A phenylalanine at the end of a helix, just ahead of a short loop of glycine and serine, marks this site on the Nitrosopumilus output domain-containing protein from Candidatus Marsarchaeota group 2. The binder is a 121-residue nanobody. Structures and outcomes alike are computed, with each effect judged by comparing predicted complexes and nothing measured.

Target sequence: MVLPLSEREAEIADCVDKVLTEVLGEFAKRAIMITMNEKGITPSDIVNQPDRFMDGLRSVFGSGAGVLEKAFIFEVCKRFRVDTRSVANLSFADLVKRMRNHSEG

Starting nanobody: QVQLVESGGGLVQAGGSLRLSCAASGFTENIAASHWYRQAPGKEREWVAAIFHRGGLTHYADSVKGRFTISRDNAKNTVYLQMNSLKPEDTAVYYCNVLIVDEEFTLSHYWGQGTQVTVSS

Backbone model:
């Protein structure tokens, strides 16, 4: 079953929001999003420019952002019922691009 | 004013263990995340490990995975690095870094002064 693009994007964004809340809590999540917004990175970038979004997180957390990236990938795979082994070599940004551009082929 | 004090460094034989501590004080806010970095003579500073304080999730550089463990005690605002199976290549000054979120949602990184770890062969 293939969801419409807008629904896939909403689900991806929800996965990221869920992970940030569970790992950091609402207070730190809000602070991170404000800090990233000051750099011109908004929540819409999660799906529209995921490379810029991940660069923003790396600027805040350094190399430790890798934990968040792995958690995002896992949550997206869980939500879309994708085998994590099938995407083991993809970045979060690559996974988002794949999920946005997915079509019946 | 935010202060970070690293301790626990020293001289140890290869195969030995050390536990580093980084005690943070001078703030009322929560620590969101902490890191350990290290810098060997003549090399650039490299990242070692990270911990997210609320959930306790951890991440490690490949060179230390399985040998080092980062942990925290939120009540004491202290971050630890347990270093086991030490190698001469681990010789470096180790720095802690903490990310603090203030009441206005500003994120600030603070660095400790560093503690020397020397591993003899």
């Amino acid at each position: 079953m293939v969801l419409p693009l807008s629904e896939r994007e909403a689900e991806i964004a929800d996965c990221v929001d869920k992970v940030l809340t569970e790992v950091l809590g609402e207070f730190a999540k809000r602070a991170i999003m404000i800090t990233m917004n000051e750099k011109g990175i908004t929540p819409s970038d999660i799906v529209n420019q995921p490379d810029r979004f991940m660069d923003g997180l790396r600027s805040v957390f350094g190399s430790g952002a890798g934990v968040l990236e792995k958690a995002f990938i896992f949550e997206v795979c869980k939500r879309f019922r994708v085998d994590t082994r099938s995407v083991a070599n993809l970045s979060f940004a690559d996974l988002v691009k794949r999920m946005r551009n997915h079509s019946e082929g | 004013q935010v202060q970070l004090v690293e301790s626990g460094g020293g001289l140890v034989q290869a195969g030995g263990s050390l536990r580093l501590s980084c005690a943070a004080s001078g703030f009322t806010e929560n620590i969101a995340a902490s890191h350990w970095y290290r810098q060997a003579p003549g090399k650039e500073r490299e990242w070692v490990a990270a911990i997210f304080h609320r959930g306790g999730l951890t991440h490690y550089a490949d060179s230390v995975k399985g040998r080092f463990t980062i942990s925290r005690d939120n009540a004491k605002n202290t971050v630890y690095l347990q270093m086991n199976s030490l190698k001469p290549e681990d010789t470096a000054v180790y720095y802690c870094n903490v990310l603090i979120v203030d009441e206005e949602f500003t994120l600030s990184h603070y660095w400790g002064q560093g503690t020397q770890v020397t591993v003899s062969s």

Numbering runs sequentially along each chain, without an antibody scheme. The phenylalanine is target F61, initially met by binder A33, H35 and L99. The binder's CDR2 loop lies against target V23, L24 and V67, while CDR3 covers the target helix from F27 to T35. Each round starts from the baseline, meaning the best nanobody so far, and its changes are dropped unless they improve on it.

What does L57->G/V101->I do to the starting design?

Result: The modelled interaction gets much weaker. In the baseline, binder L57 rests on target V67, and binder V101 fits against target F27, A28 and A31. Glycine removes a hydrophobic side chain from CDR2, while isoleucine may crowd CDR3. The variant cannot be placed reliably, and either change could be responsible.

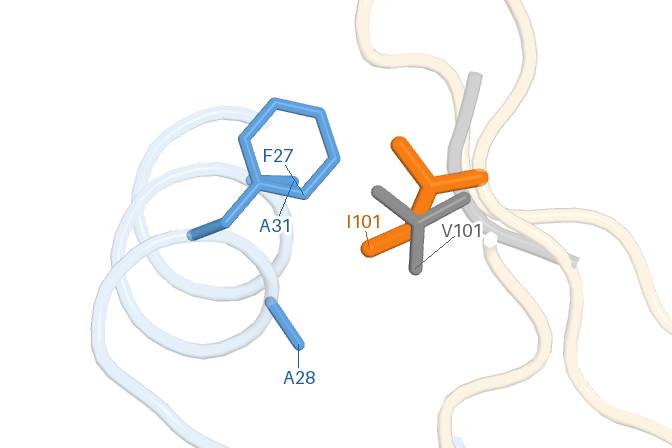
V101->I beside target F27, A28 and A31, with the old side chain gray, the new one orange and target residues blue. Here and below, any dashes link polar atoms that lie close in one sampled model; the text follows the consensus of the predictions, so the two can differ.

How does R54->L/G55->R fare in CDR2?

Result: The pair weakens the modelled interaction. Binder R54 lies against target L24 and G25, whereas leucine meets target V23 and L24. Binder G55 only grazes target V23, and its arginine replacement reaches target E22, hydrogen-bonding to the backbone. These contacts do not explain the decline.

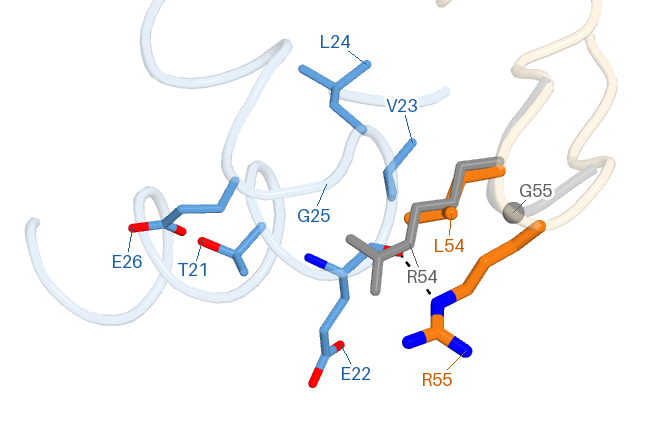
R54->L/G55->R along the target stretch from T21 to E26.

What happens when F52->Y adds a hydroxyl to a CDR2 ring?

Result: The modelled interaction gets weaker. Binder F52 sits among target V23, L24, F61, V67 and L68, all hydrophobic. Burying a hydroxyl without a hydrogen-bond partner is costly, which may be the trouble here, although the tyrosine's placement is uncertain.

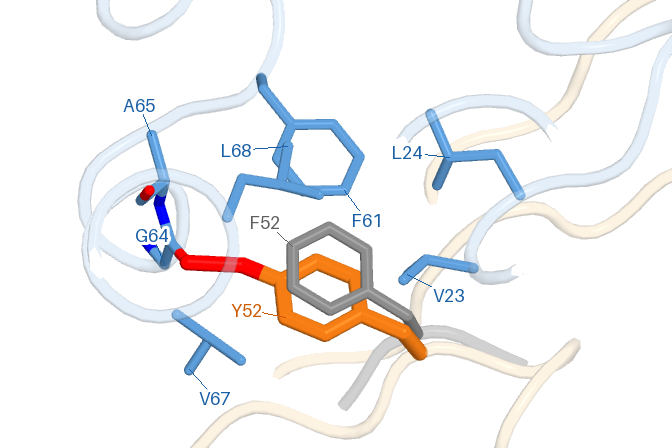
F52->Y among target V23, L24, F61, V67 and L68.

What comes of H35->R/F52->S?

Result: This round gives a much weaker modelled interaction, with no dependable binding arrangement. In the baseline, H35 of CDR1 hydrogen-bonds to the backbone of target F61, and binder F52 touches that same residue. Arginine may be too long to preserve the bond, and serine offers little to a hydrophobic patch. The round cannot separate these effects.

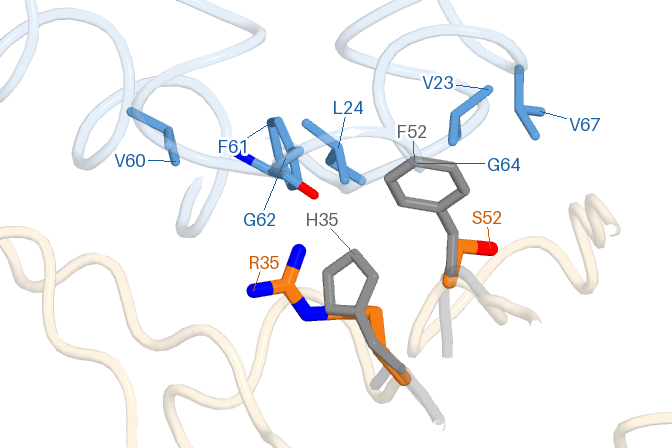
H35->R/F52->S laid onto the earlier design's pose, near target V23, V60, F61 and V67.

Where does R54->I/T58->M leave the design?

Result: It leaves the modelled interaction weaker. Binder R54 normally lies along target L24 and G25, while binder T58 only brushes target V67. Both replacements make CDR2 more hydrophobic, but a branched isoleucine may follow the target's surface less easily than a flexible arginine. The predicted complex is too uncertain to confirm this or to clear the methionine.

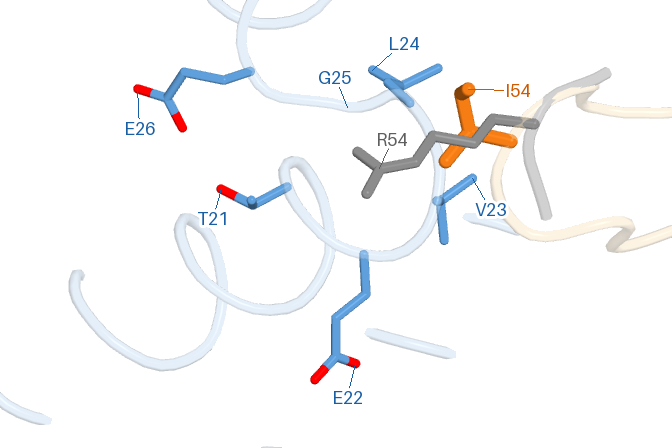
R54->I next to target E22, V23, L24 and G25.

How does the design respond to L99->G in CDR3?

Result: Its modelled interaction becomes much weaker. Binder L99 presses against target F61, and glycine has no side chain to take its place. The new complex is uncertain, but lost hydrophobic contact and a more flexible CDR3 base are both plausible causes.

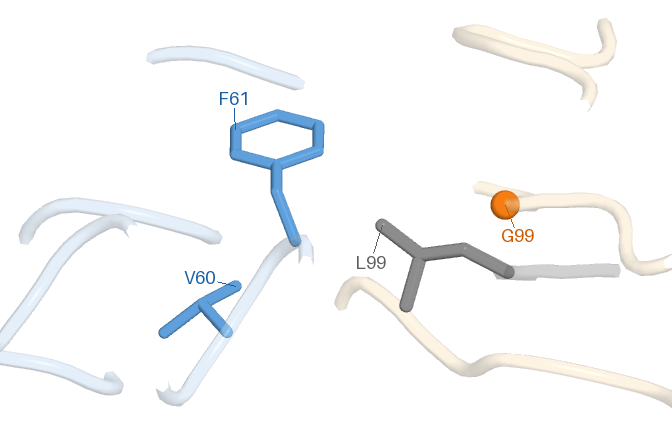
L99->G beside target V60 and F61.

What does F52->S do on its own?

Result: A much weaker modelled interaction follows, and the nanobody has no clear placement. A small polar serine probably cannot fill the space that binder F52 occupies among target V23, L24, F61, V67 and L68. This change alone is enough for a large loss, so its earlier pairing says little about H35->R.

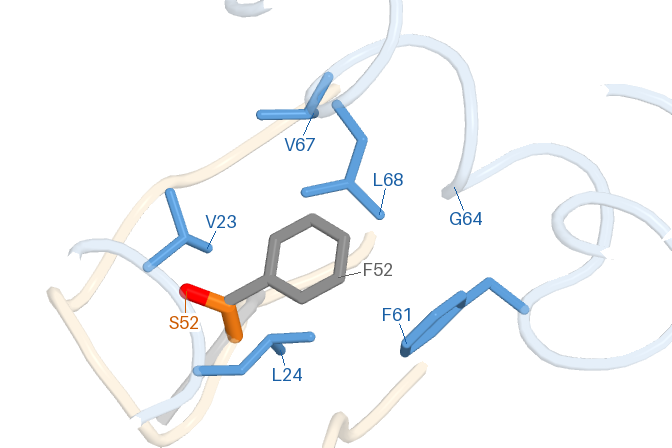
F52->S laid onto the earlier design's pose, among target V23, L24, F61, V67 and L68.

What is the effect of F105->D in CDR3?

Result: The modelled interaction weakens sharply. Binder F105 covers target F27, R30, A31 and I34, along one face of a helix. Aspartate could in principle pair with target R30, but no reliable arrangement emerges. The likely cost is trading a broad hydrophobic ring for a short charged group on a mostly nonpolar surface.

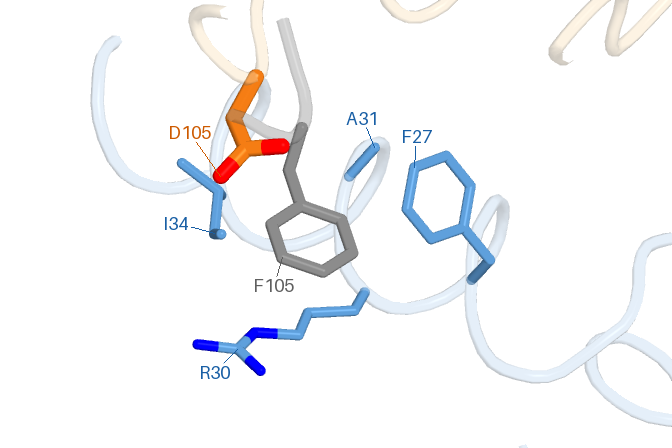
F105->D laid onto the earlier design's pose, facing target F27, R30, A31 and I34.

How does F52->W/F105->R turn out?

Result: Together they make the modelled interaction much weaker. The two binder phenylalanines serve different patches, one around target V23 and F61, the other around target F27 and I34. Tryptophan may be too bulky for the first, and arginine would bring a positive charge near target R30 in the second. The new contacts are unclear, and neither change is tested alone.

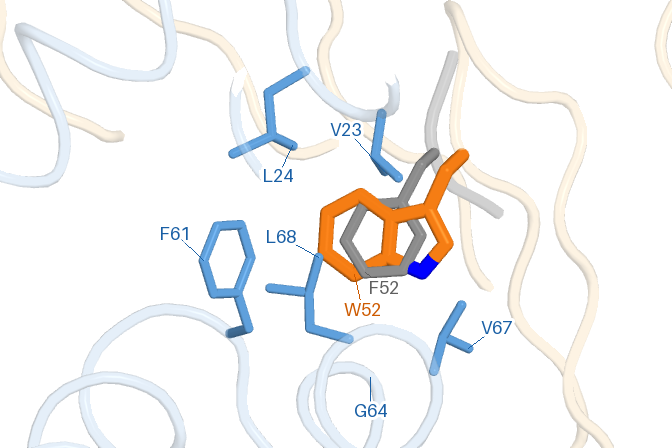
F52->W with target V23, L24, F61, V67 and L68.

What follows from E29->F/A33->V in CDR1?

Result: The modelled interaction comes out weaker, with the binder's position in doubt. In the baseline, binder E29 makes no consistent contact with the target, while binder A33 touches target F61. Valine may crowd that ring, though an indirect effect of the new phenylalanine on the loop is also possible.

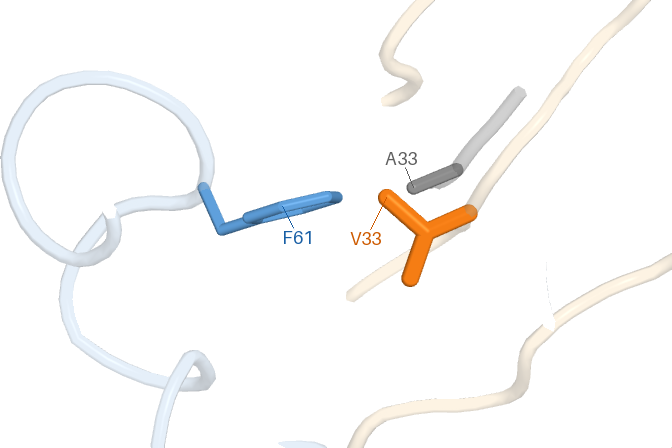
A33->V beside target F61.

What does G55->V/F105->Y bring?

Result: The modelled interaction gets stronger, and both changes enter the baseline. Binder V55 rests on target V23, which glycine hardly reached. Binder Y105 keeps the ring's contacts with target F27, R30, A31 and I34 and adds a hydrogen bond to R30. Binder R54 also gains contact with target V23 and a hydrogen bond to the backbone of target E22. Either change, or both, could account for the gain.

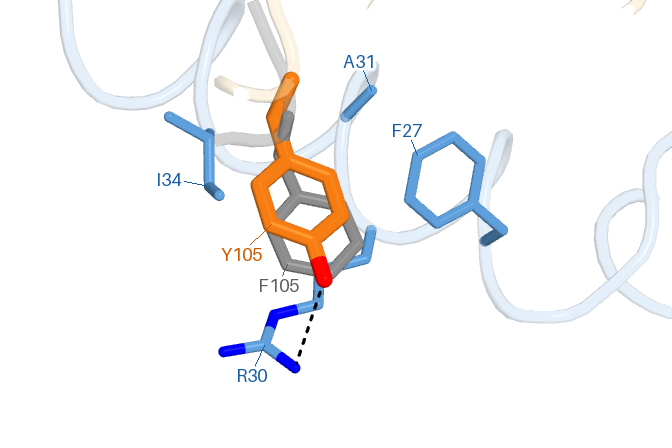
F105->Y against target F27, R30, A31 and I34.

How does F52->G/Y105->F compare with this baseline?

Result: Its modelled interaction is much weaker, and the complex cannot be predicted with confidence. Returning to phenylalanine removes the hydroxyl that bonds to target R30, while glycine removes the whole side chain lying between target V23, F61 and V67. The earlier serine result suggests that binder position 52 is the larger problem, although this round does not isolate it.

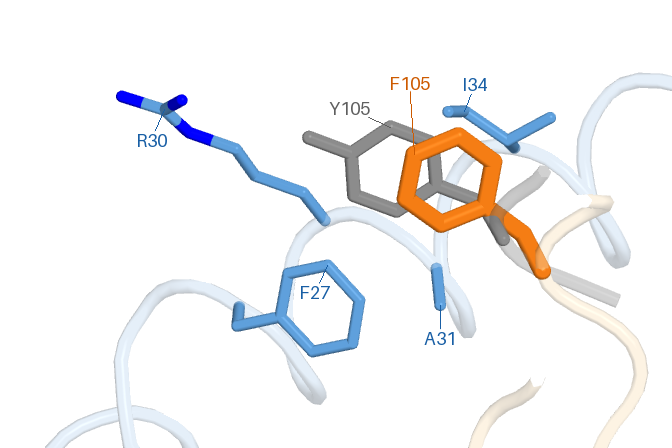
Y105->F beside target F27, R30, A31 and I34.

What happens with F52->L?

Result: The modelled interaction becomes much stronger, and leucine is carried forward. Binder L52 retains contact with target V23, F61, V67 and L68, giving up L24. Binder H35 now lies against target F61 and G62 and hydrogen-bonds to the backbone of target G64, while binder L57 leaves target V23 and V67. A smaller side chain that is still hydrophobic may let the nanobody settle closer to the target loop. That reading fits the other variants here, with tyrosine and tryptophan too large, and serine and glycine too small.

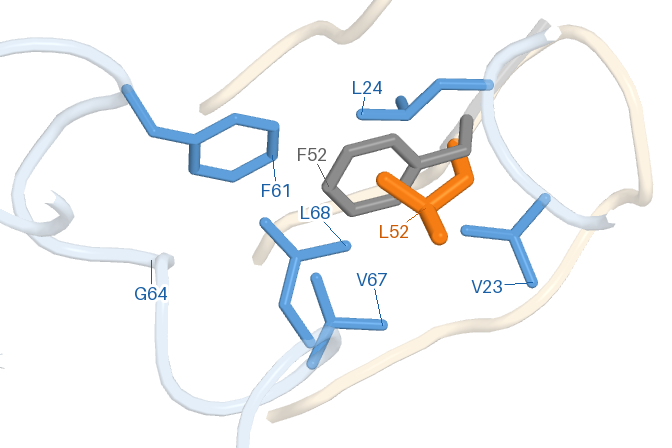
F52->L among target V23, L24, F61, V67 and L68.

What does L107->I/H109->Y do toward the end of CDR3?

Result: It greatly weakens the modelled interaction. Binder L107 reaches target A31, I32, T35 and V60, but isoleucine, which branches nearer the backbone, keeps only the first two. Tyrosine preserves the hydrogen bonds of binder H109 to the backbone of target V60 and F61, adds one to G62, and leans on F61 and G62. Elsewhere, binder H35 and Y37 lose their bonds to the backbone of target G64 and S63, respectively. The losses appear to outweigh the additions, though neither change can be singled out.

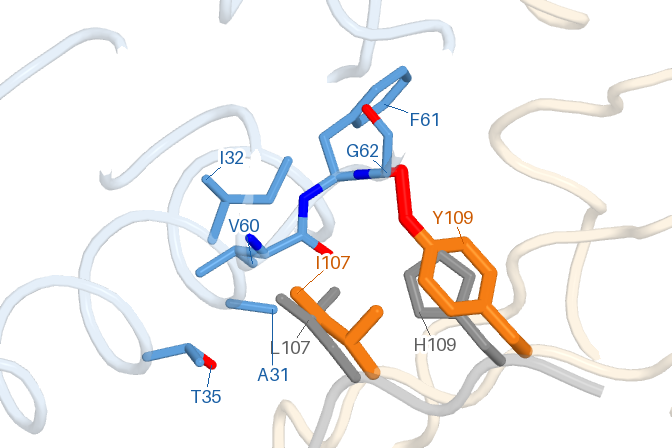
L107->I/H109->Y with target A31, I32, T35, V60, F61 and G62.

How does A50->T/E103->A fare?

Result: A stronger modelled interaction makes this the new baseline. In CDR2, binder A50 touches target G64, whereas threonine meets target F61. Binder position 103 only skims target F27 with either side chain. Binder H35 loses its contacts with target G62 and G64, including the hydrogen bond to G64, so that bond seems dispensable. Closer enclosure of target F61 may explain the gain, but removing the glutamate's charge could also contribute.

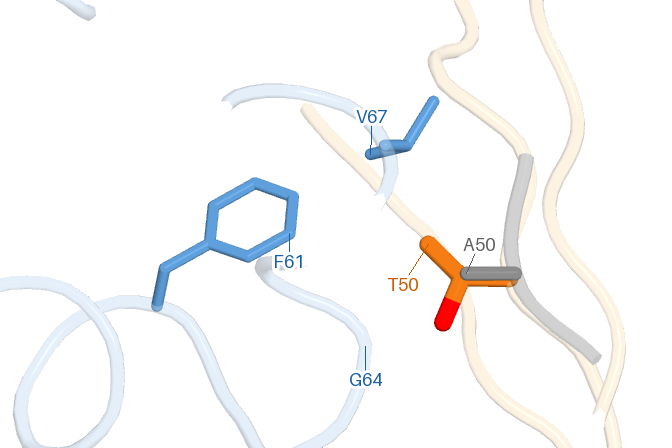
A50->T near target F61, G64 and V67.

What comes of Y105->L?

Result: The modelled interaction stays about the same, and the baseline keeps tyrosine. Leucine touches the same target residues, F27, R30, A31 and I34, without the hydrogen bond to R30. Set beside the aspartate result, this suggests that hydrophobic coverage matters more here than the bond or an aromatic ring.

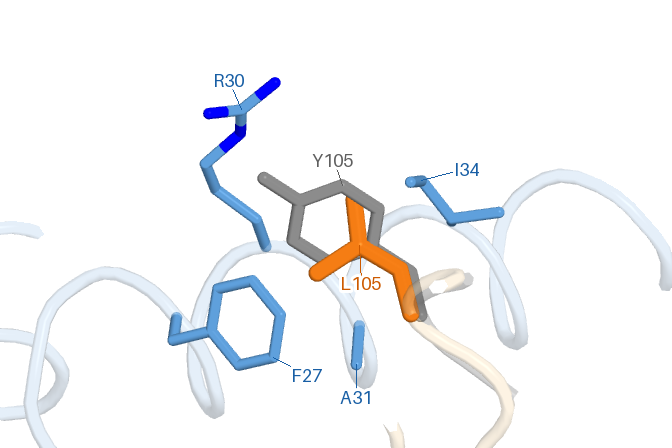
Y105->L facing target F27, R30, A31 and I34.

Where does A33->L/T50->A lead?

Result: The modelled interaction ends up much weaker. Binder L33 still touches target F61, as alanine did, but binder position 50 shifts from target F61 back to G64. Binder H35 and L52 also stop resting on target F61, and H35 gains contact with target G64. Leucine may be pushing its neighbours off the ring, in keeping with the round that included A33->V, but the loss of threonine may share the blame.

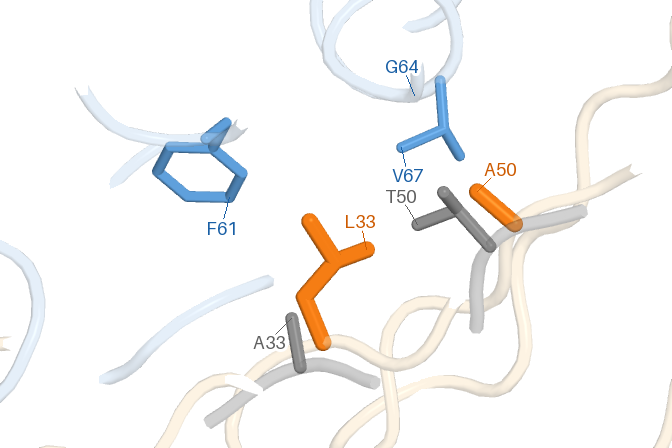
A33->L/T50->A around target F61, G64 and V67.

What is the effect of V55->I in CDR2?

Result: The modelled interaction gets weaker, so valine stays. Both side chains sit on target V23. With isoleucine, binder L52 also reaches target L24, and binder L57 reaches target V67. These added contacts do not account for the decline.

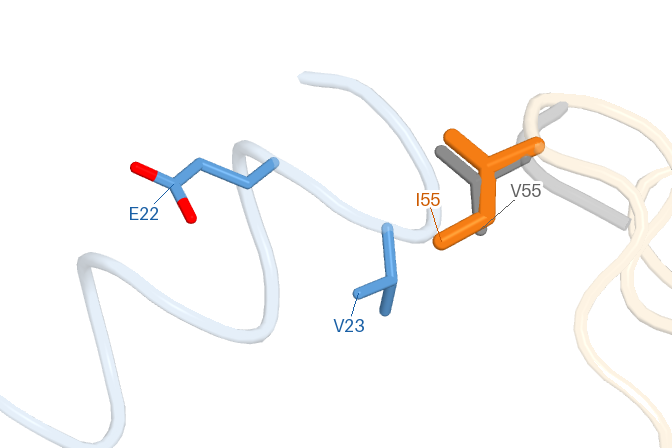
V55->I beside target E22 and V23.

Which design is best overall?

It is the nanobody carrying A50->T/F52->L/G55->V/E103->A/F105->Y. Its modelled interaction is much stronger than that of the starting design, and its interface is confidently predicted.

Final nanobody: QVQLVESGGGLVQAGGSLRLSCAASGFTENIAASHWYRQAPGKEREWVATILHRVGLTHYADSVKGRFTISRDNAKNTVYLQMNSLKPEDTAVYYCNVLIVDAEYTLSHYWGQGTQVTVSS

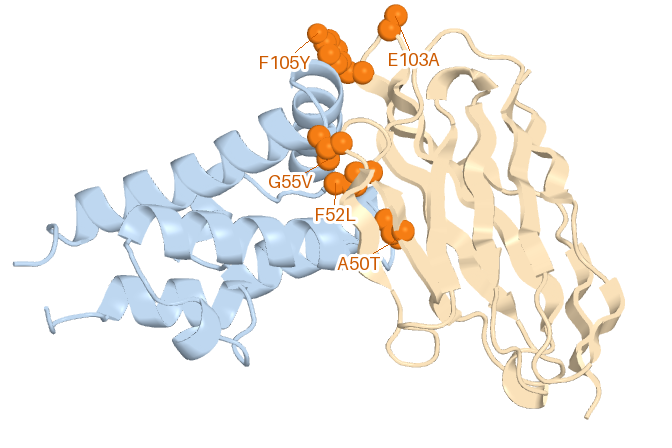
The whole final complex, with the target pale blue, the binder pale orange and the side chains that differ from the start as orange spheres.

What does this target want from a binder?

The predictions favor a close, mostly hydrophobic fit around target F61, supplied by binder A33, H35, T50, L52, L99 and H109. Single changes give the clearest support to leucine at binder positions 52 and 99, while paired changes suggest keeping position 33 small. Polar groups meet the target backbone nearby, with binder H35 and H109 bonding to the stretch at target V60 and F61, and framework Y37 to target S63.

Along the target helix from F27 to I34, the predictions favor hydrophobic cover from binder V101, L107 and either tyrosine or leucine at 105. At the edge around target V23, the best design keeps binder R54 and has valine at 55, which does better than isoleucine.

The predictions argue against tiny, polar or oversized side chains at binder position 52, glycine at 99 and charge at 105. They also counsel caution with extra bulk, since a variant can gain contacts and still have a weaker modelled interaction.